# Recognition of a bacterial conserved domain protein by a minibinder

The target is a bacterial protein annotated as a conserved domain protein, and the sequence here may be one domain of it. The binder is a helical miniprotein of 66 residues. All structures and outcomes below are computed predictions, with no affinity measurements behind them.

Target sequence: MQLRYPIDLTIEEYNEQKAWEHAELDHCPFHPEGGCDLARHGTYPRKFPEYCLVPRWYCPSAHKTISLLPDFLASRFPEL

Starting binder: SNPYPGVDPRLIRLAVEALRERARVNPSMDVRDAVEDYIRRQGVPASPGEVDDALYIAQHLLAREQ

Predicted starting complex, target first:
Amino acid sequence: MQLRYPIDLTIEEYNEQKAWEHAELDHCPFHPEGGCDLARHGTYPRKFPEYCLVPRWYCPSAHKTISLLPDFLASRFPEL
Amino acid sequence: SNPYPGVDPRLIRLAVEALRERARVNPSMDVRDAVEDYIRRQGVPASPGEVDDALYIAQHLLAREQ
Repeated sequence: MQLRYPIDLTIEEYNEQKAWEHAELDHCPFHPEGGCDLARHGTYPRKFPEYCLVPRWYCPSAHKTISLLPDFLASRFPEL
Repeated sequence: SNPYPGVDPRLIRLAVEALRERARVNPSMDVRDAVEDYIRRQGVPASPGEVDDALYIAQHLLAREQ
């Protein structure tokens, strides 16, 4: 599952500040009231359209990962 | 002739196929889950970042078809 990380940073600021370390997921999207063992599951690199690290969580009950996509990577059109 | 350097063209094709299948079968499924599950079902290895790259490109390609 992919959710948005609402940040107002450039890619350079994101990398310099290591902003993926400050990303938080307060509620599991599969268990909004809690009661699951949602856990941070490290980061992974992506390179298109621009290189960055993406933070992710794992929900054992759903057997699913949740990634928070930084806002500067969100695009609806390929001209980016 | 690869407009997306560093991204495997097979993964782009599979991601496009996955999003088309999702739209027909279960359009409420998360797009990343649909792509990841489809690629895995095809037996093709992909890192989490390769899935993300392919998904992003596939979404743009399908938007251009409109």

The site includes the target's N-terminus, an aromatic and basic stretch from Y44 to P49, and a loop bearing F77. Binder D30 and D33 hold the N-terminus. On binder helix 3, D52, D53, Y56 and I57 meet the aromatic and basic stretch, and H60 rests on target F77. Each step modifies the reference, the best design so far, and is compared with it.

## 1. Positions 4, 48 and 52

With Y to W at position 4, P to R at 48 and D to I at 52, the predicted binding outlook is strongly negative. In the reference, binder Y4 lies against target F48 and binder P48 against target Y44, while binder D52 hydrogen-bonds to that tyrosine and forms a salt bridge with target R46. Isoleucine can make neither bond, a plausible cost, but the variant has no reliable placement to confirm it. The starting design remains the reference.

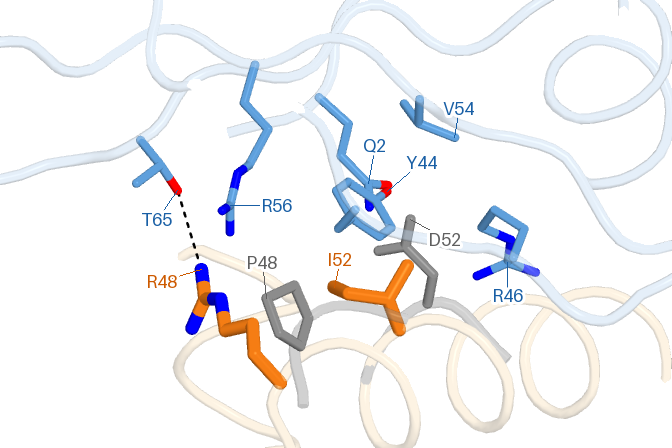
D to I at 52 and P to R at 48, with old side chains gray, new ones orange, and target residues, including Y44, R46 and R56, blue. In every panel, a dashed line is a polar contact in that particular model; the text goes by what most predictions agree on, which may be fewer bonds.

## 2. Positions 63 and 64

The computed outcome of A to M at position 63 and R to Y at 64 is a less stable complex. Neither original residue, near the end of helix 3, touches the target consistently, and the variant's position is uncertain, so contacts do not explain the loss. Both substitutions are dropped.

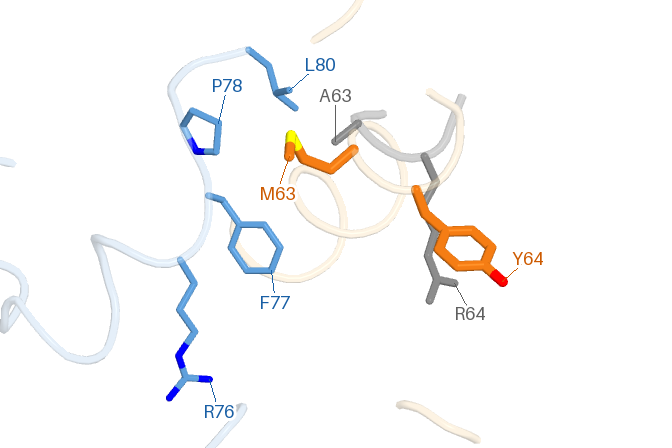
A to M at 63 and R to Y at 64, with target R76, F77, P78 and L80.

## 3. Positions 28, 32 and 40

With S to G at position 28, R to Y at 32 and R to K at 40, predicted engagement with the target intensifies greatly. Only position 32, in helix 2, makes steady contact, lying against target Q2 before and after. Binder D52 gains a hydrogen bond to that glutamine, and binder D53 trades packing against target F48 for a salt bridge with target R46. Removing a positive charge near a basic site may help, although no substitution is isolated. All three enter the reference.

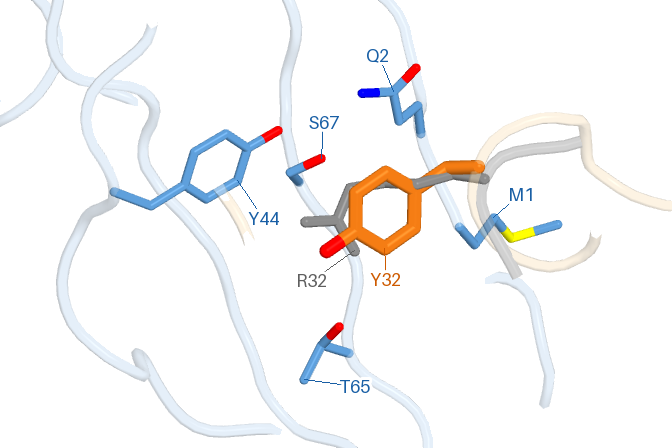
R to Y at 32, with target M1, Q2 and Y44.

## 4. Position 5

The binder bearing P to M at position 5 is predicted to engage the target more tightly than the reference does. Either loop residue only grazes target F48, but binder D53 regains its packing against that ring. Releasing proline's backbone constraint may let neighboring residues settle better. The methionine is carried forward.

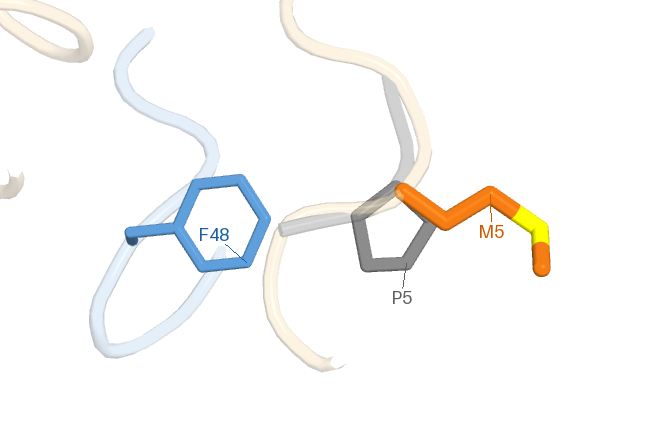
P to M at 5, with target F48.

## 5. Positions 5 and 32

What is modeled here is M to P at position 5 with Y to F at 32, and it appears to impair binding. Phenylalanine still lies against target Q2, and binder L62 reaches target L80, but binder D53 again loses its packing with target F48. Reversing step 4 could account for the decline, leaving the value of the tyrosine hydroxyl unresolved. The reference stands.

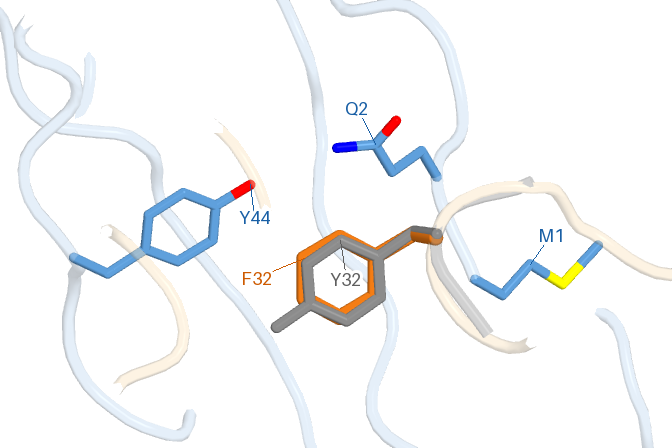
Y to F at 32, with target M1, Q2 and Y44.

## 6. Positions 52, 53 and 55

What D to E at position 52, D to I at 53 and L to V at 55 produce is much weaker predicted binding. Both aspartates of the reference pair with target R46, and binder D53 also hydrogen-bonds to the backbone of target K47 and F48; binder L55 only brushes target Q2. Isoleucine removes a carboxylate and glutamate lengthens the other's reach, probably upsetting this network. No dependable bound arrangement emerges, and the variant is discarded.

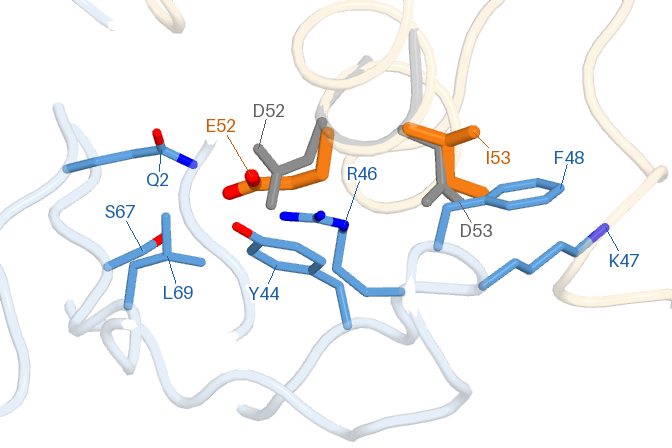
D to E at 52 and D to I at 53, laid onto the earlier design's pose, with target Y44, R46, K47 and F48.

## 7. Positions 19, 52 and 59

For L to M at position 19, D to L at 52 and Q to E at 59, the computed binding outlook is sharply unfavorable. In the reference, binder L19 has no steady partner and binder Q59 rests on target S75. Leucine at 52 roughly keeps aspartate's shape but cannot supply its bonds to target Q2, Y44 and R46. That is a likely cause, though the variant cannot be placed with confidence. Nothing is retained.

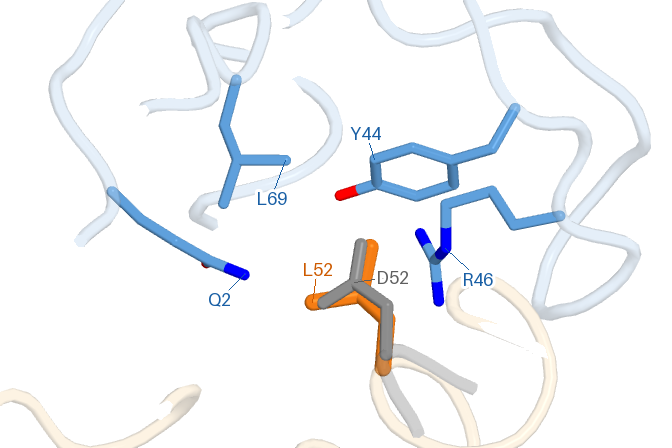
D to L at 52, with target Q2, Y44, R46 and L69.

## 8. Positions 30, 53 and 57

Together, D to V at position 30, D to H at 53 and I to S at 57 greatly destabilize the modeled complex. Binder D30 normally bonds to the backbone of target Q2, binder D53 pairs with target R46, and binder I57 covers target F48. Losing two acids and a hydrophobic side chain may undermine several anchors at once, but the new geometry is unresolved. The reference is unchanged.

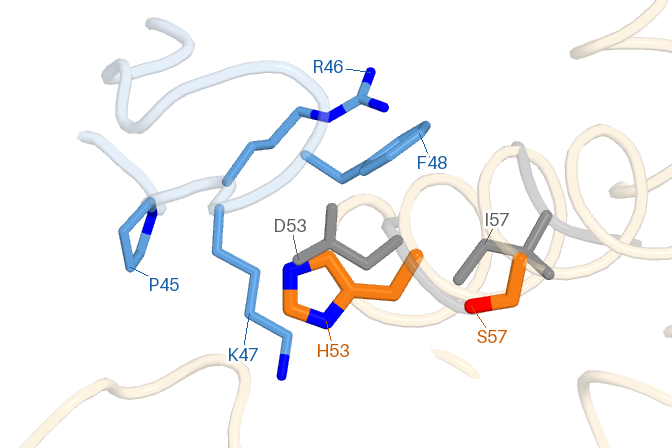
D to H at 53 and I to S at 57, with target R46, K47 and F48.

## 9. Position 59

With Q to I at position 59, predicted engagement fades markedly. This helix 3 side chain leaves target S75 for target F77 and P78. Packing also disappears between binder V7, P48 and D53 and target F48, R56 and K47, respectively. The branched, nonpolar residue may shift the binder, so that new local contacts come at a cost elsewhere. Glutamine stays.

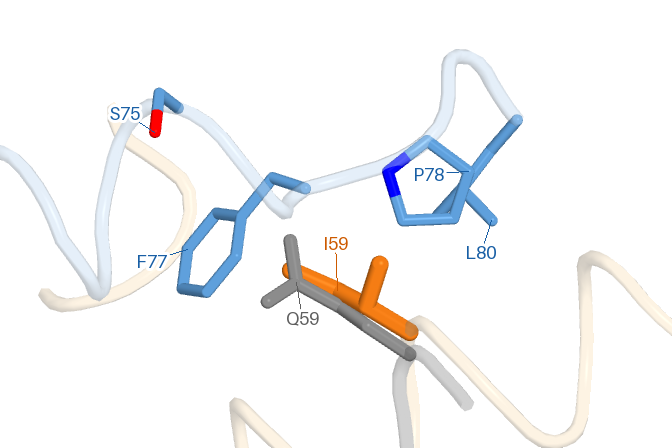
Q to I at 59, with target S75, F77, P78 and L80.

## 10. Positions 5, 48 and 55

The binder bearing M to W at position 5, P to A at 48 and L to W at 55 is expected to hold the target far less tightly than the reference does. Binder W55 gains packing against target L69, A74 and S75, while binder W5 merely skims target F48. Binder A48 lacks proline's contact with target R56, and binder H60 loses target S75. The bulky ring at 55 may crowd that loop, although its effect is not isolated. None is kept.

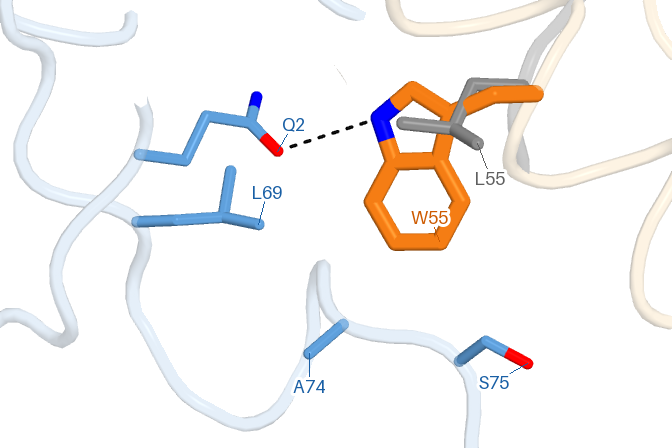
L to W at 55, with target Q2, L69, A74 and S75.

## 11. Positions 52, 60 and 63

Modeled next are D to V at position 52, H to L at 60 and A to M at 63, which appear to impair binding severely. In the reference, binder H60 touches target S75 and F77, and binder A63 meets the same phenylalanine. The variant yields no trustworthy complex. As in steps 1 and 7, losing the carboxylate at 52 is a reasonable suspect, and the reference holds.

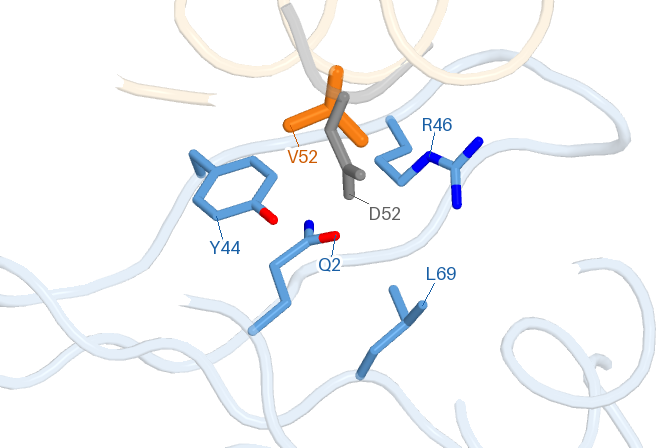
D to V at 52, with target Q2, Y44, R46 and L69.

## 12. Positions 6, 33 and 59

What G to M at position 6, D to N at 33 and Q to E at 59 produce is weaker computed binding. Binder M6 meets target F48 but lacks glycine's backbone hydrogen bond to target K47. Binder N33 still bonds to the backbone of target M1 but forfeits the salt bridge with target K64. Binder E59 and L62 gain contact with target L80, yet the added packing apparently fails to repay the polar losses. The variant is set aside.

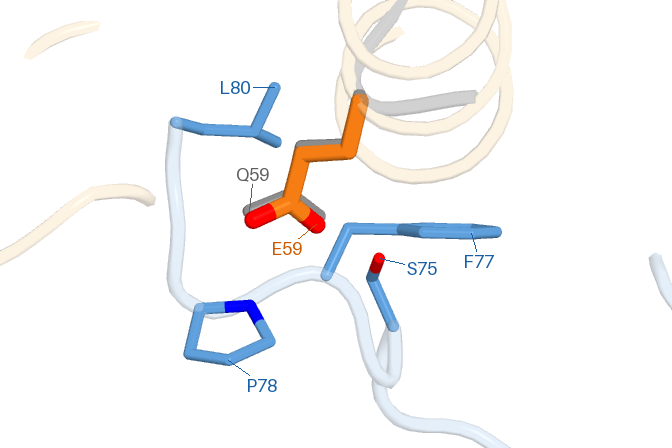
Q to E at 59, with target S75, F77, P78 and L80.

## 13. Positions 32, 48 and 66

For Y to L at position 32, P to I at 48 and Q to S at 66, the predicted binding outlook is negative. Binder L32 keeps contact with target Q2, whereas binder I48 retains target Y44 but loses target R56. Position 66 stays marginal to target L80, which binder L62 now touches. Proline may suit the start of helix 3 better, or the ring at 32 may matter. The reference remains.

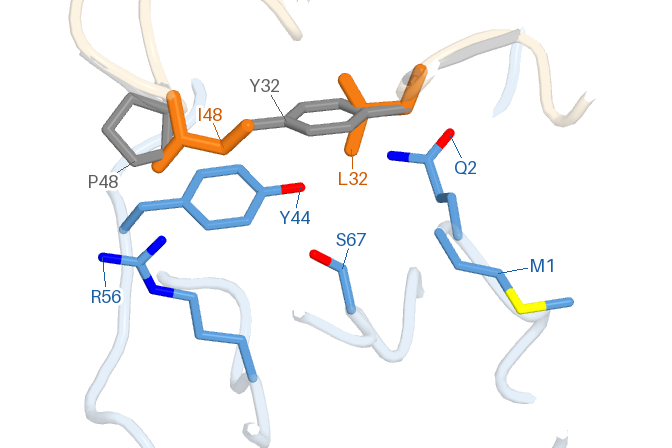
Y to L at 32 and P to I at 48, with target Q2, Y44 and R56.

## 14. Positions 4 and 31

The computed outcome of Y to N at position 4 and V to G at 31 is a more stable complex. Position 4 gives up its packing against target F48, and position 31 its faint contact with target P78. Helix 1 now participates: binder L19 meets target L80, and binder R22 hydrogen-bonds to the backbone of target P78 and L80. Trimming position 31 may make room for the target's tail, although neither substitution is tested alone. Both enter the reference.

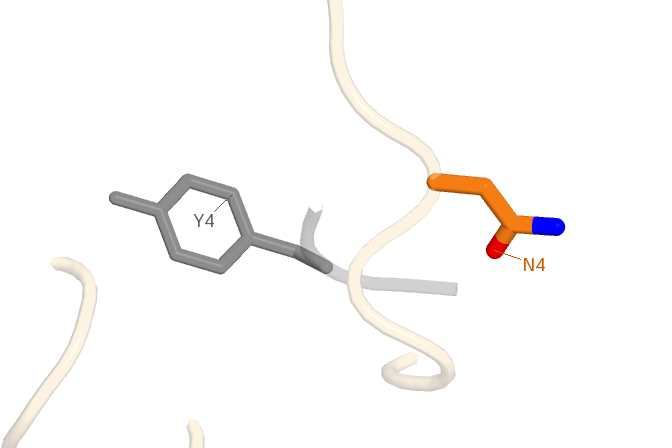
Y to N at 4, with the old binder laid onto the new pose and no target residue close enough to draw.

## 15. Position 59

With Q to T at position 59, predicted engagement fades. Binder Q59 now hydrogen-bonds to target S75 and to the backbone of target F77, P78 and L80. Threonine keeps the packing but none of these bonds, probably because it is too short. Binder R22 exchanges its backbone bonds for a salt bridge with target E79, and target L80 leaves binder L19 for binder Q66. Glutamine is retained.

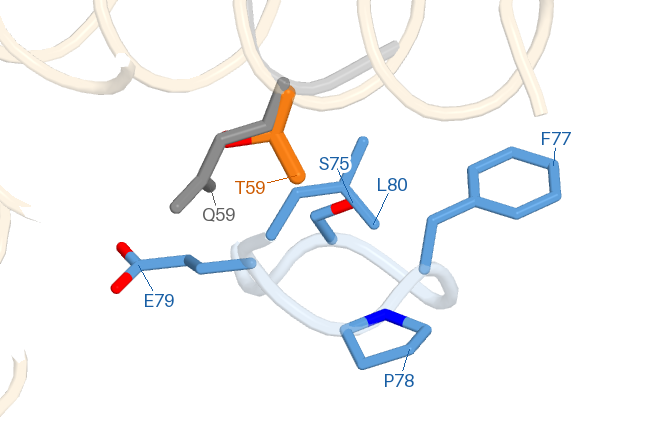
Q to T at 59, with target S75, F77, P78, E79 and L80.

## 16. Positions 59 and 62

The binder bearing Q to I at position 59 and L to Y at 62 is predicted to engage less tightly than the reference does. Isoleucine lies against target S75, F77 and L80, but its side chain cannot hydrogen-bond. Binder Y62 loses leucine's contact with target L80, and binder R22 releases the target's backbone. The tail seems to need polar partners as well as packing, and neither substitution is kept.

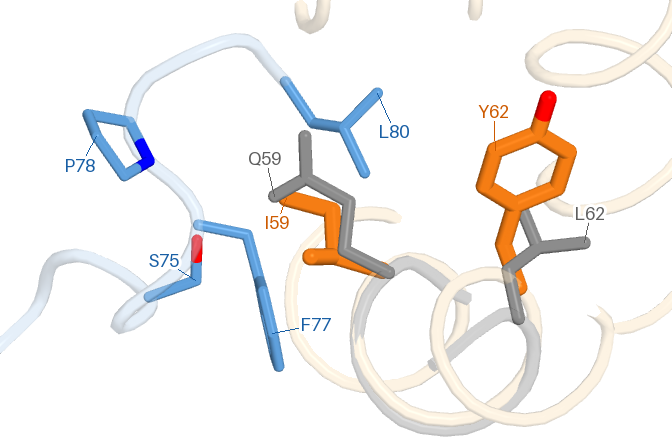
Q to I at 59 and L to Y at 62, with target S75, F77, P78 and L80.

## The resulting design

The best design is that of step 14, with a confidently modeled interface and far better predicted binding than the start. It differs from the starting binder by N4, M5, G28, G31, Y32 and K40.

Final binder: SNPNMGVDPRLIRLAVEALRERARVNPGMDGYDAVEDYIKRQGVPASPGEVDDALYIAQHLLAREQ

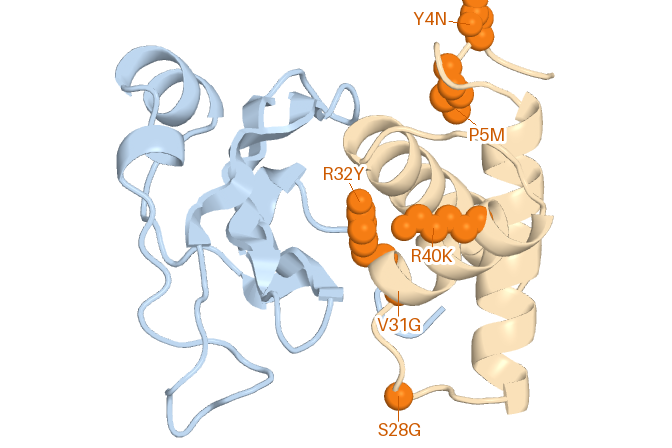
The whole final complex, with the target pale blue, the binder pale orange and side chains that differ from the start as orange spheres.

## What the target asks of a binder

The predictions favor short acidic side chains at binder positions 52 and 53, pairing with target R46 and hydrogen-bonding around it. Every variant that alters either fares far worse, though always alongside other substitutions. At the target's N-terminus, the favored design uses binder D30, Y32 and D33, the last also pairing with target K64.

Packing surrounds these polar anchors. Binder M5, V7, Y56 and I57 gather around target F48, binder P48 meets target Y44 and R56, and binder H60 and A63 rest on target F77. For the target's tail, the predictions favor binder Q59 and R22 as backbone partners, with binder L19 and L62 against target L80 and, taken as a pair, smaller residues at binder positions 4 and 31.

The predictions disfavor nonpolar replacements for the binder's interface aspartates, isoleucine or threonine at 59, and added bulk that gains local packing while established contacts are lost.